Student: The target is a bacterial RNA polymerase sigma factor: MKWLQSREQRELAGRIEASRKPLFRVAFSWCHDAALADDLAQETMARGLARIGQLREAERLTSWLFAILHRCWIDHLRQRREDVDEEVLAELPSMLPGPDGHAETQETVGRVRAAVAALPLGQRQVVTLVDLEEFSYAEVAEILAIPIGTVMSRLCRAREALRGLLEAAAQQPRLRSVK

The starting design is a 68-residue minibinder: SPNDTPEQKAEKMDEEIILRILYNVFKFFLRKTQAKLAADPGSKALQKKVRDFQGLLERIQQSLREEQ

Modelled complex:
């Protein structure tokens, strides 16, 4: 039984091709490596096109495609860390470069950038999917294949890590350097 | 700019990502503070905190508009 008609599949394939920019943005926010983010976005689109027949509902295309992106990212991490469980990967400390490759900054934006980069991967993924891409909690649970309660707890921890910096910024005029 | 180097494009995207995250996280905490103020409307501390957060949100939003 076909869930989607051939014309609808061609239309969805076009939507997959048009998703390169948001896929790249999310991958970049996870890995902070433009070349890797490009590779992940390309692989995600290729897998999505190859598996379009598995999509049962057209309205779920976006979350389904980002679930493929998550799997591509996990596959990449496992190539570097043999047979590591996904839950262990989600708790790993950040290996992202800090802002230390440039002149040291005292500005609030720079401190938040460092804090986001320092988040464990699971927290970084949830805060970027919710607070950058504005996915619902249910969509994020689907994308990451985790319980919605885990989405909520990781998001809470990520937001709390940033809250202290936000309150300090509200007290200081130096956020003017953001412009 | 279409003439930006790959490094310049990555830096601009990284700044935009951070500002968007800040905006949405800060809006979440502002809404929670406003709920607390509604339950204690005479609190000068909560009133000030709301005004400070609103000012910060305006500055972040302005920065995002200027980067387009």

How does it sit?

Tutor: The structures and binding outcomes here are all computed predictions, not measurements. The binder's first helix lays I17, I18, I21, L22 and V25 across a surface that includes target V112, L132 and L166, with polar links from binder D14 and N24. Its second helix covers the target around E167, A170 and L175.

Student: What does the replacement S63A do? That second-helix serine has no stable target contact.

Tutor: Predicted binding is about the same. Alanine finds no partner either, which probably explains it. The start remains the running best.

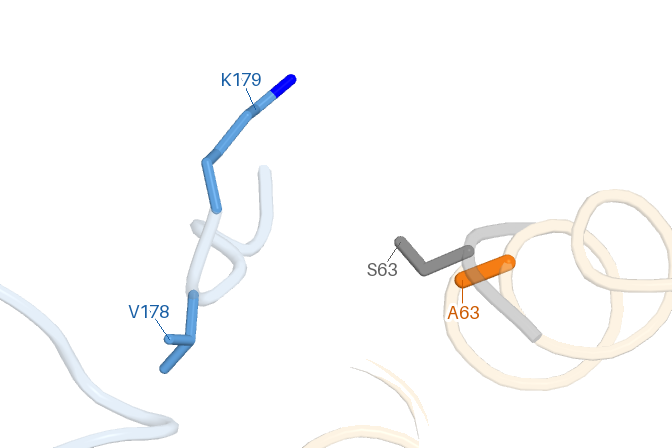
S63A near target V178 and K179, with the old side chain gray, the new one orange and target residues blue. The close-ups each come from a single predicted structure, whose polar contacts are dashed; the text follows the consensus of the predictions, so the two can differ.

Student: What about F53L with R59Y? In the second helix, F53 rests on target E167 and A170, while R59 grazes target A169, Q172 and L175.

Tutor: This variant is predicted to bind more weakly and is dropped. Y59 meets target L175, and binder I17 gains target F28, but L53 has no lasting contact. Leucine may be too short, though either replacement could be responsible.

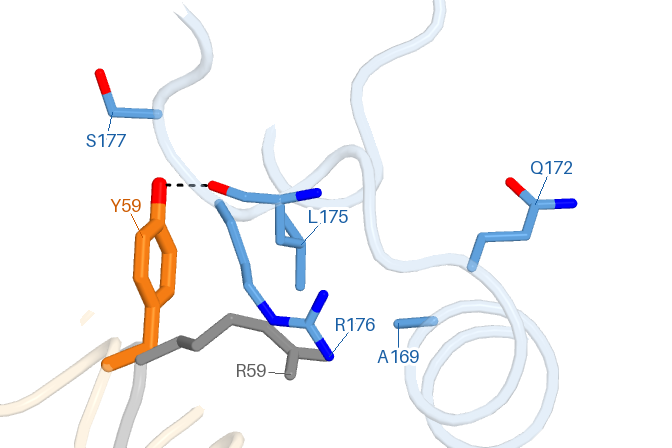
R59Y with target A169, Q172 and L175.

Student: And A10I with N24Y, in the first helix? A10 touches target F28, while N24 hydrogen-bonds to target E134 and the backbone of D131.

Tutor: The pair is predicted to diminish binding greatly and is set aside. No reliable bound arrangement emerges, so there are no new contacts to interpret.

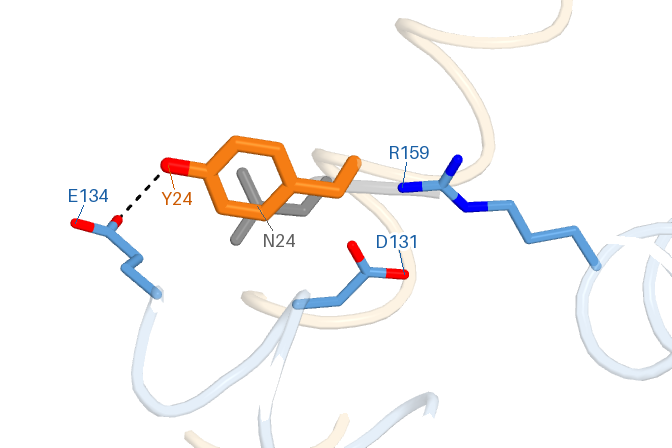
N24Y with target D131, E134 and R159.

Student: Binder I21 lies against target L132. What happens with I21D?

Tutor: It is predicted to bind far more weakly, so isoleucine stays. The binder cannot be placed with confidence. Burying a charge beside target L132 and the acidic D131 is probably costly.

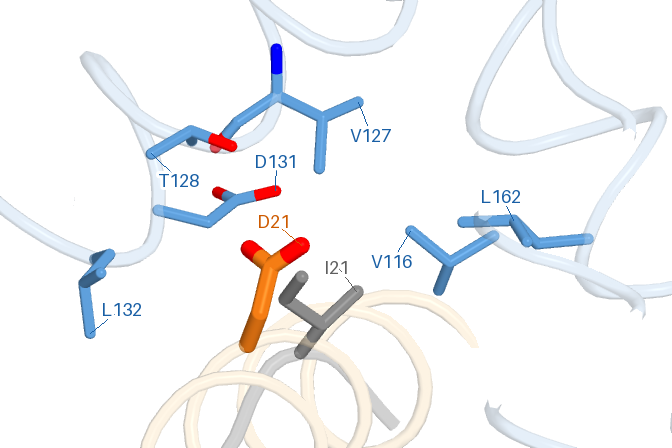
I21D among target V127, T128, D131 and L132.

Student: Suppose N24Y comes with R59S, changing both the link to target D131 and E134 and the light touch around target L175?

Tutor: Predicted binding is again far weaker, with no dependable placement, and the start stands. Both variants containing N24Y fare badly, suggesting that a bulky ring cannot fit this polar site, although neither isolates it.

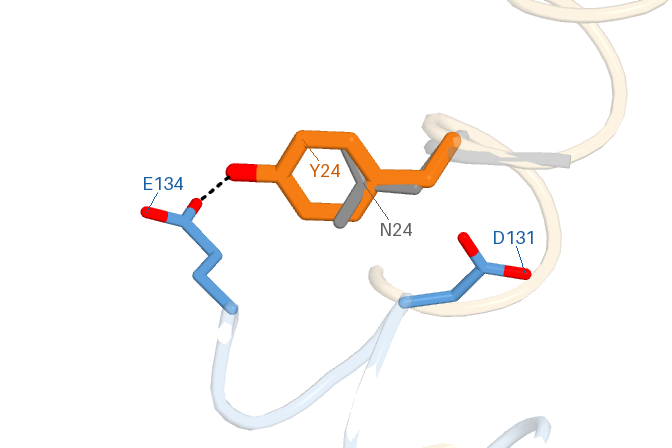
N24Y beside target D131 and E134.

Student: Binder D14 touches target F28 and forms a salt bridge with target R113. How does D14F fare?

Tutor: Predicted binding hardly changes, so it is not kept. The ring lies against target F28, H32 and R113, but the binder shifts, losing contacts from M13, V25 and F53 to target R25, L166 and A170, respectively. New packing may offset those losses and the missing salt bridge.

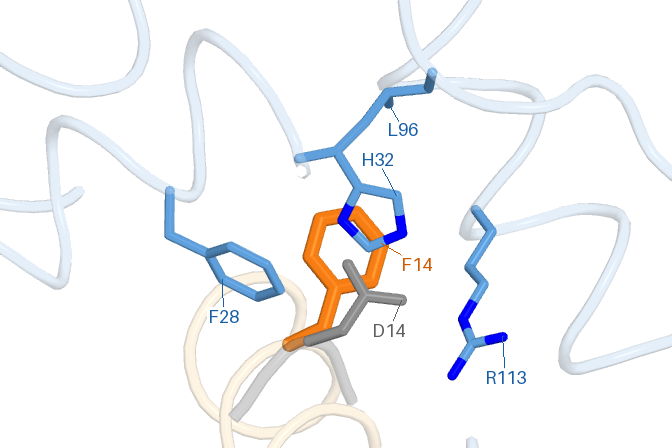
D14F with target F28, H32 and R113.

Student: What about L22M? That first-helix leucine sits on target V112 and L166.

Tutor: It is predicted to boost binding and becomes the running best. Methionine keeps both partners and adds target V109, while binder F26 gains target A170. A longer, flexible chain probably fills this hydrophobic patch better.

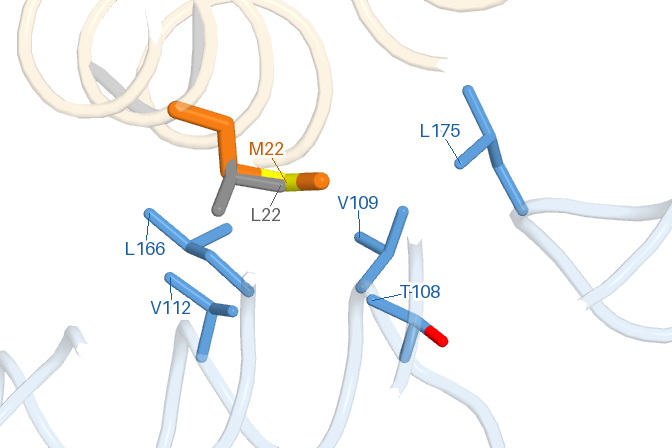
L22M among target V109, V112 and L166.

Student: And N24M, at the asparagine that hydrogen-bonds to target D131 and E134?

Tutor: That is predicted to bind more weakly than the running best, so asparagine stays. Methionine touches both residues but makes neither hydrogen bond, suggesting that filling the space is not enough.

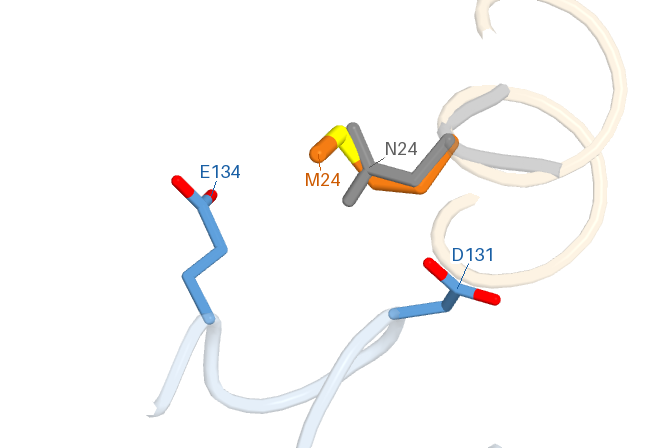
N24M beside target D131 and E134.

Student: Binder K32, in the first helix, has no regular partner. What does K32E do?

Tutor: It leaves predicted binding essentially level and is not adopted. Glutamate forms a salt bridge with target R163, but that pairing may barely repay the cost of shedding water.

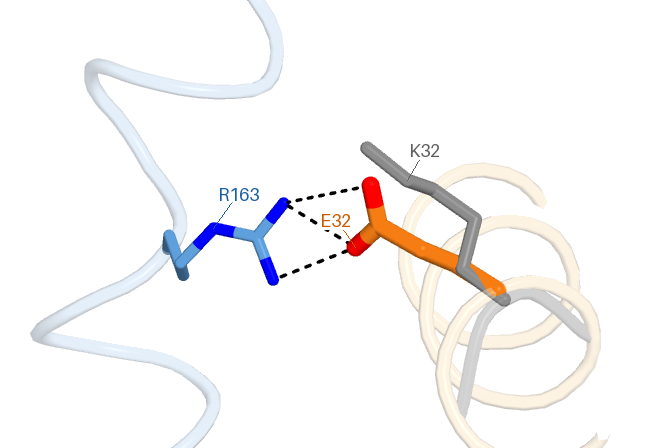
K32E beside target R163.

Student: How about P6W? That proline, early in the first helix, also lacks a steady contact.

Tutor: Again predicted binding is similar, and the running best stands. Tryptophan reaches target D38, perhaps too peripheral a contact to matter.

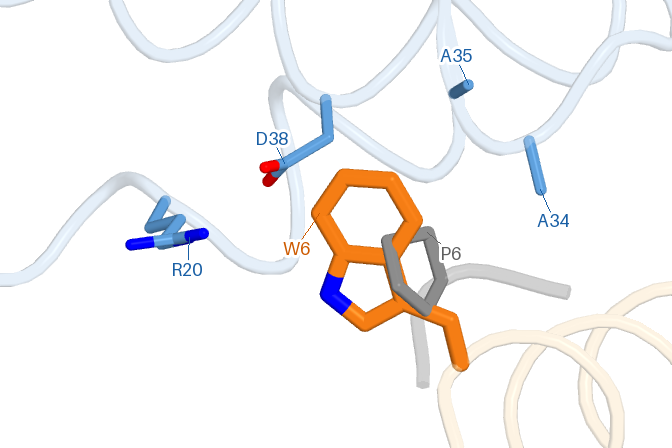
P6W near target A34, A35 and D38.

Student: What of F28M with R59M? Binder F28 lies on target R159. R59 now hydrogen-bonds to the target backbone at A169 and Q172 and touches L175.

Tutor: Together they are predicted to diminish binding, and neither is kept. M28 still meets target R159, and M59 touches target P173 and L175, but the hydrogen bonds vanish and binder V25 loses target L162. Those losses may explain it, though the two replacements cannot be separated.

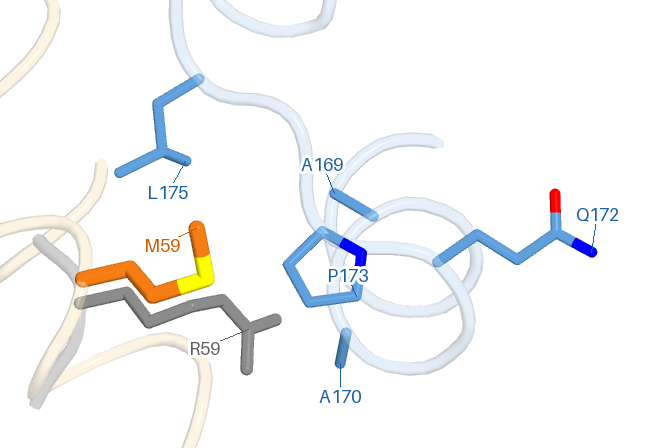
R59M with target A169, Q172, P173 and L175.

Student: Binder F26 rests on target L166 and A170. What happens with F26S?

Tutor: The variant is predicted to bind more tightly and becomes the running best, with M22 retained. Serine only brushes target L166, but binder F53 now settles against it. Removing one ring may let the second helix fit better, though the contacts alone do not establish that.

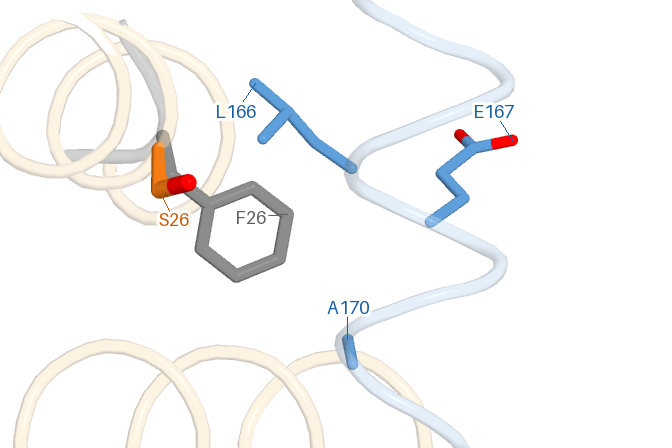
F26S near target L166, E167 and A170.

Student: And A10L with E67L? A10 now only skims target F28, and E67, ending the second helix, skims target R176.

Tutor: This pair is predicted to boost binding, and both carry forward. L10 nestles against target F24 and F28, while L67 has no stable partner. Leucine covering two aromatic rings is the likelier explanation, but neither replacement appears alone.

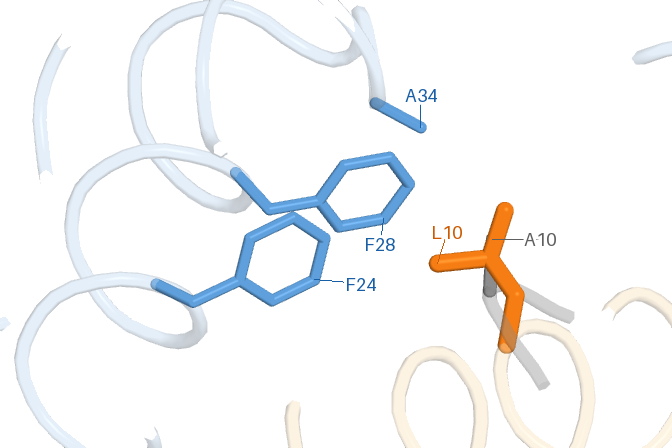
A10L with target F24, F28 and A34.

Student: What about F29M with D52E? Binder F29 lies on target R159 and R163, and D52 on target A170.

Tutor: Predicted binding stays about level, so neither is adopted. M29 touches target R163, L166 and E167, E52 touches target A170 and Q171, and binder R59 gains target L175. The new contacts may simply be worth about as much as the old.

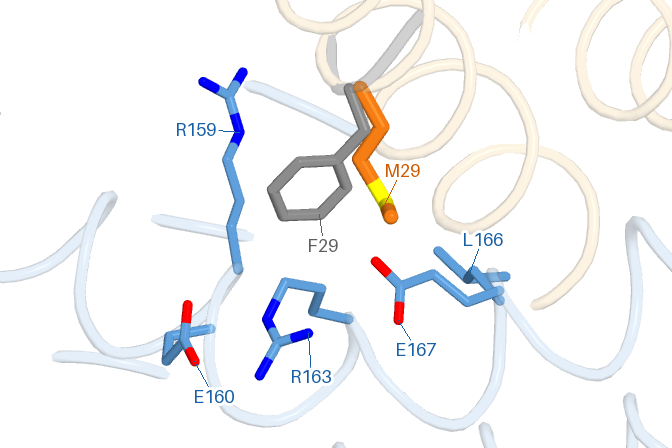
F29M among target R159, R163, L166 and E167.

Student: And D14S, at the aspartate that touches target F28 and pairs with target R113?

Tutor: There is no appreciable change in predicted binding, and aspartate stays. Serine hydrogen-bonds to target R113. Since phenylalanine is also tolerated, the salt bridge seems dispensable.

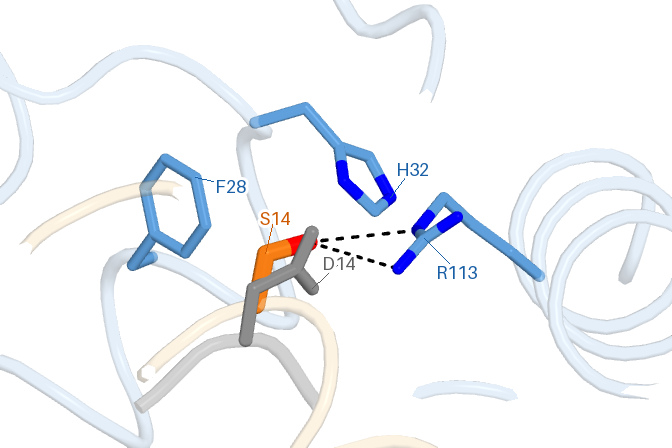
D14S with target F28, H32 and R113.

Student: Which design comes out best overall?

Tutor: The one carrying A10L, L22M, F26S and E67L, which is predicted to bind far more tightly than the start: SPNDTPEQKLEKMDEEIILRIMYNVSKFFLRKTQAKLAADPGSKALQKKVRDFQGLLERIQQSLRELQ

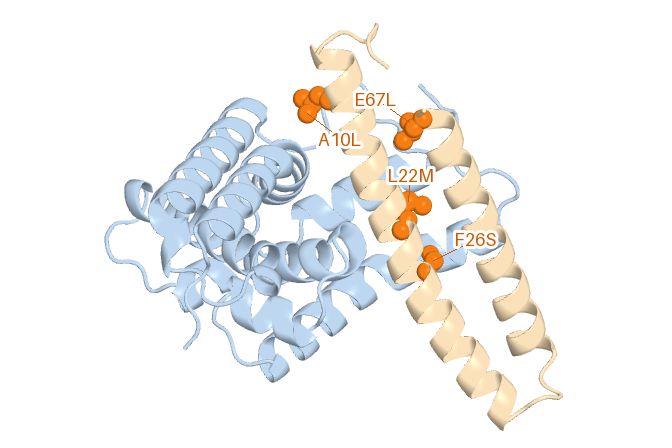
The final complex, with the target pale blue, the binder pale orange and side chains that differ from the start as orange spheres.

Student: So what does this target want from a binder?

Tutor: The predictions favor a hydrophobic face on the first helix, with isoleucine at 21 against target L132, methionine at 22 against target V109, V112 and L166, and probably leucine at 10 against target F24 and F28. Binder I17, I18 and V25 complete that face, though none is varied. Position 24 favors asparagine, hydrogen-bonded to target D131 and E134, and position 26 favors small serine over phenylalanine.

In the second helix, paired replacements suggest keeping F53 against target L166 and E167, and R59 for its hydrogen bonds to the target backbone. Position 14 tolerates quite different side chains, while extra contacts from 6 and 32 bring no clear predicted gain. The predictions argue against a negative charge at 21 and against larger side chains at 24 in place of asparagine.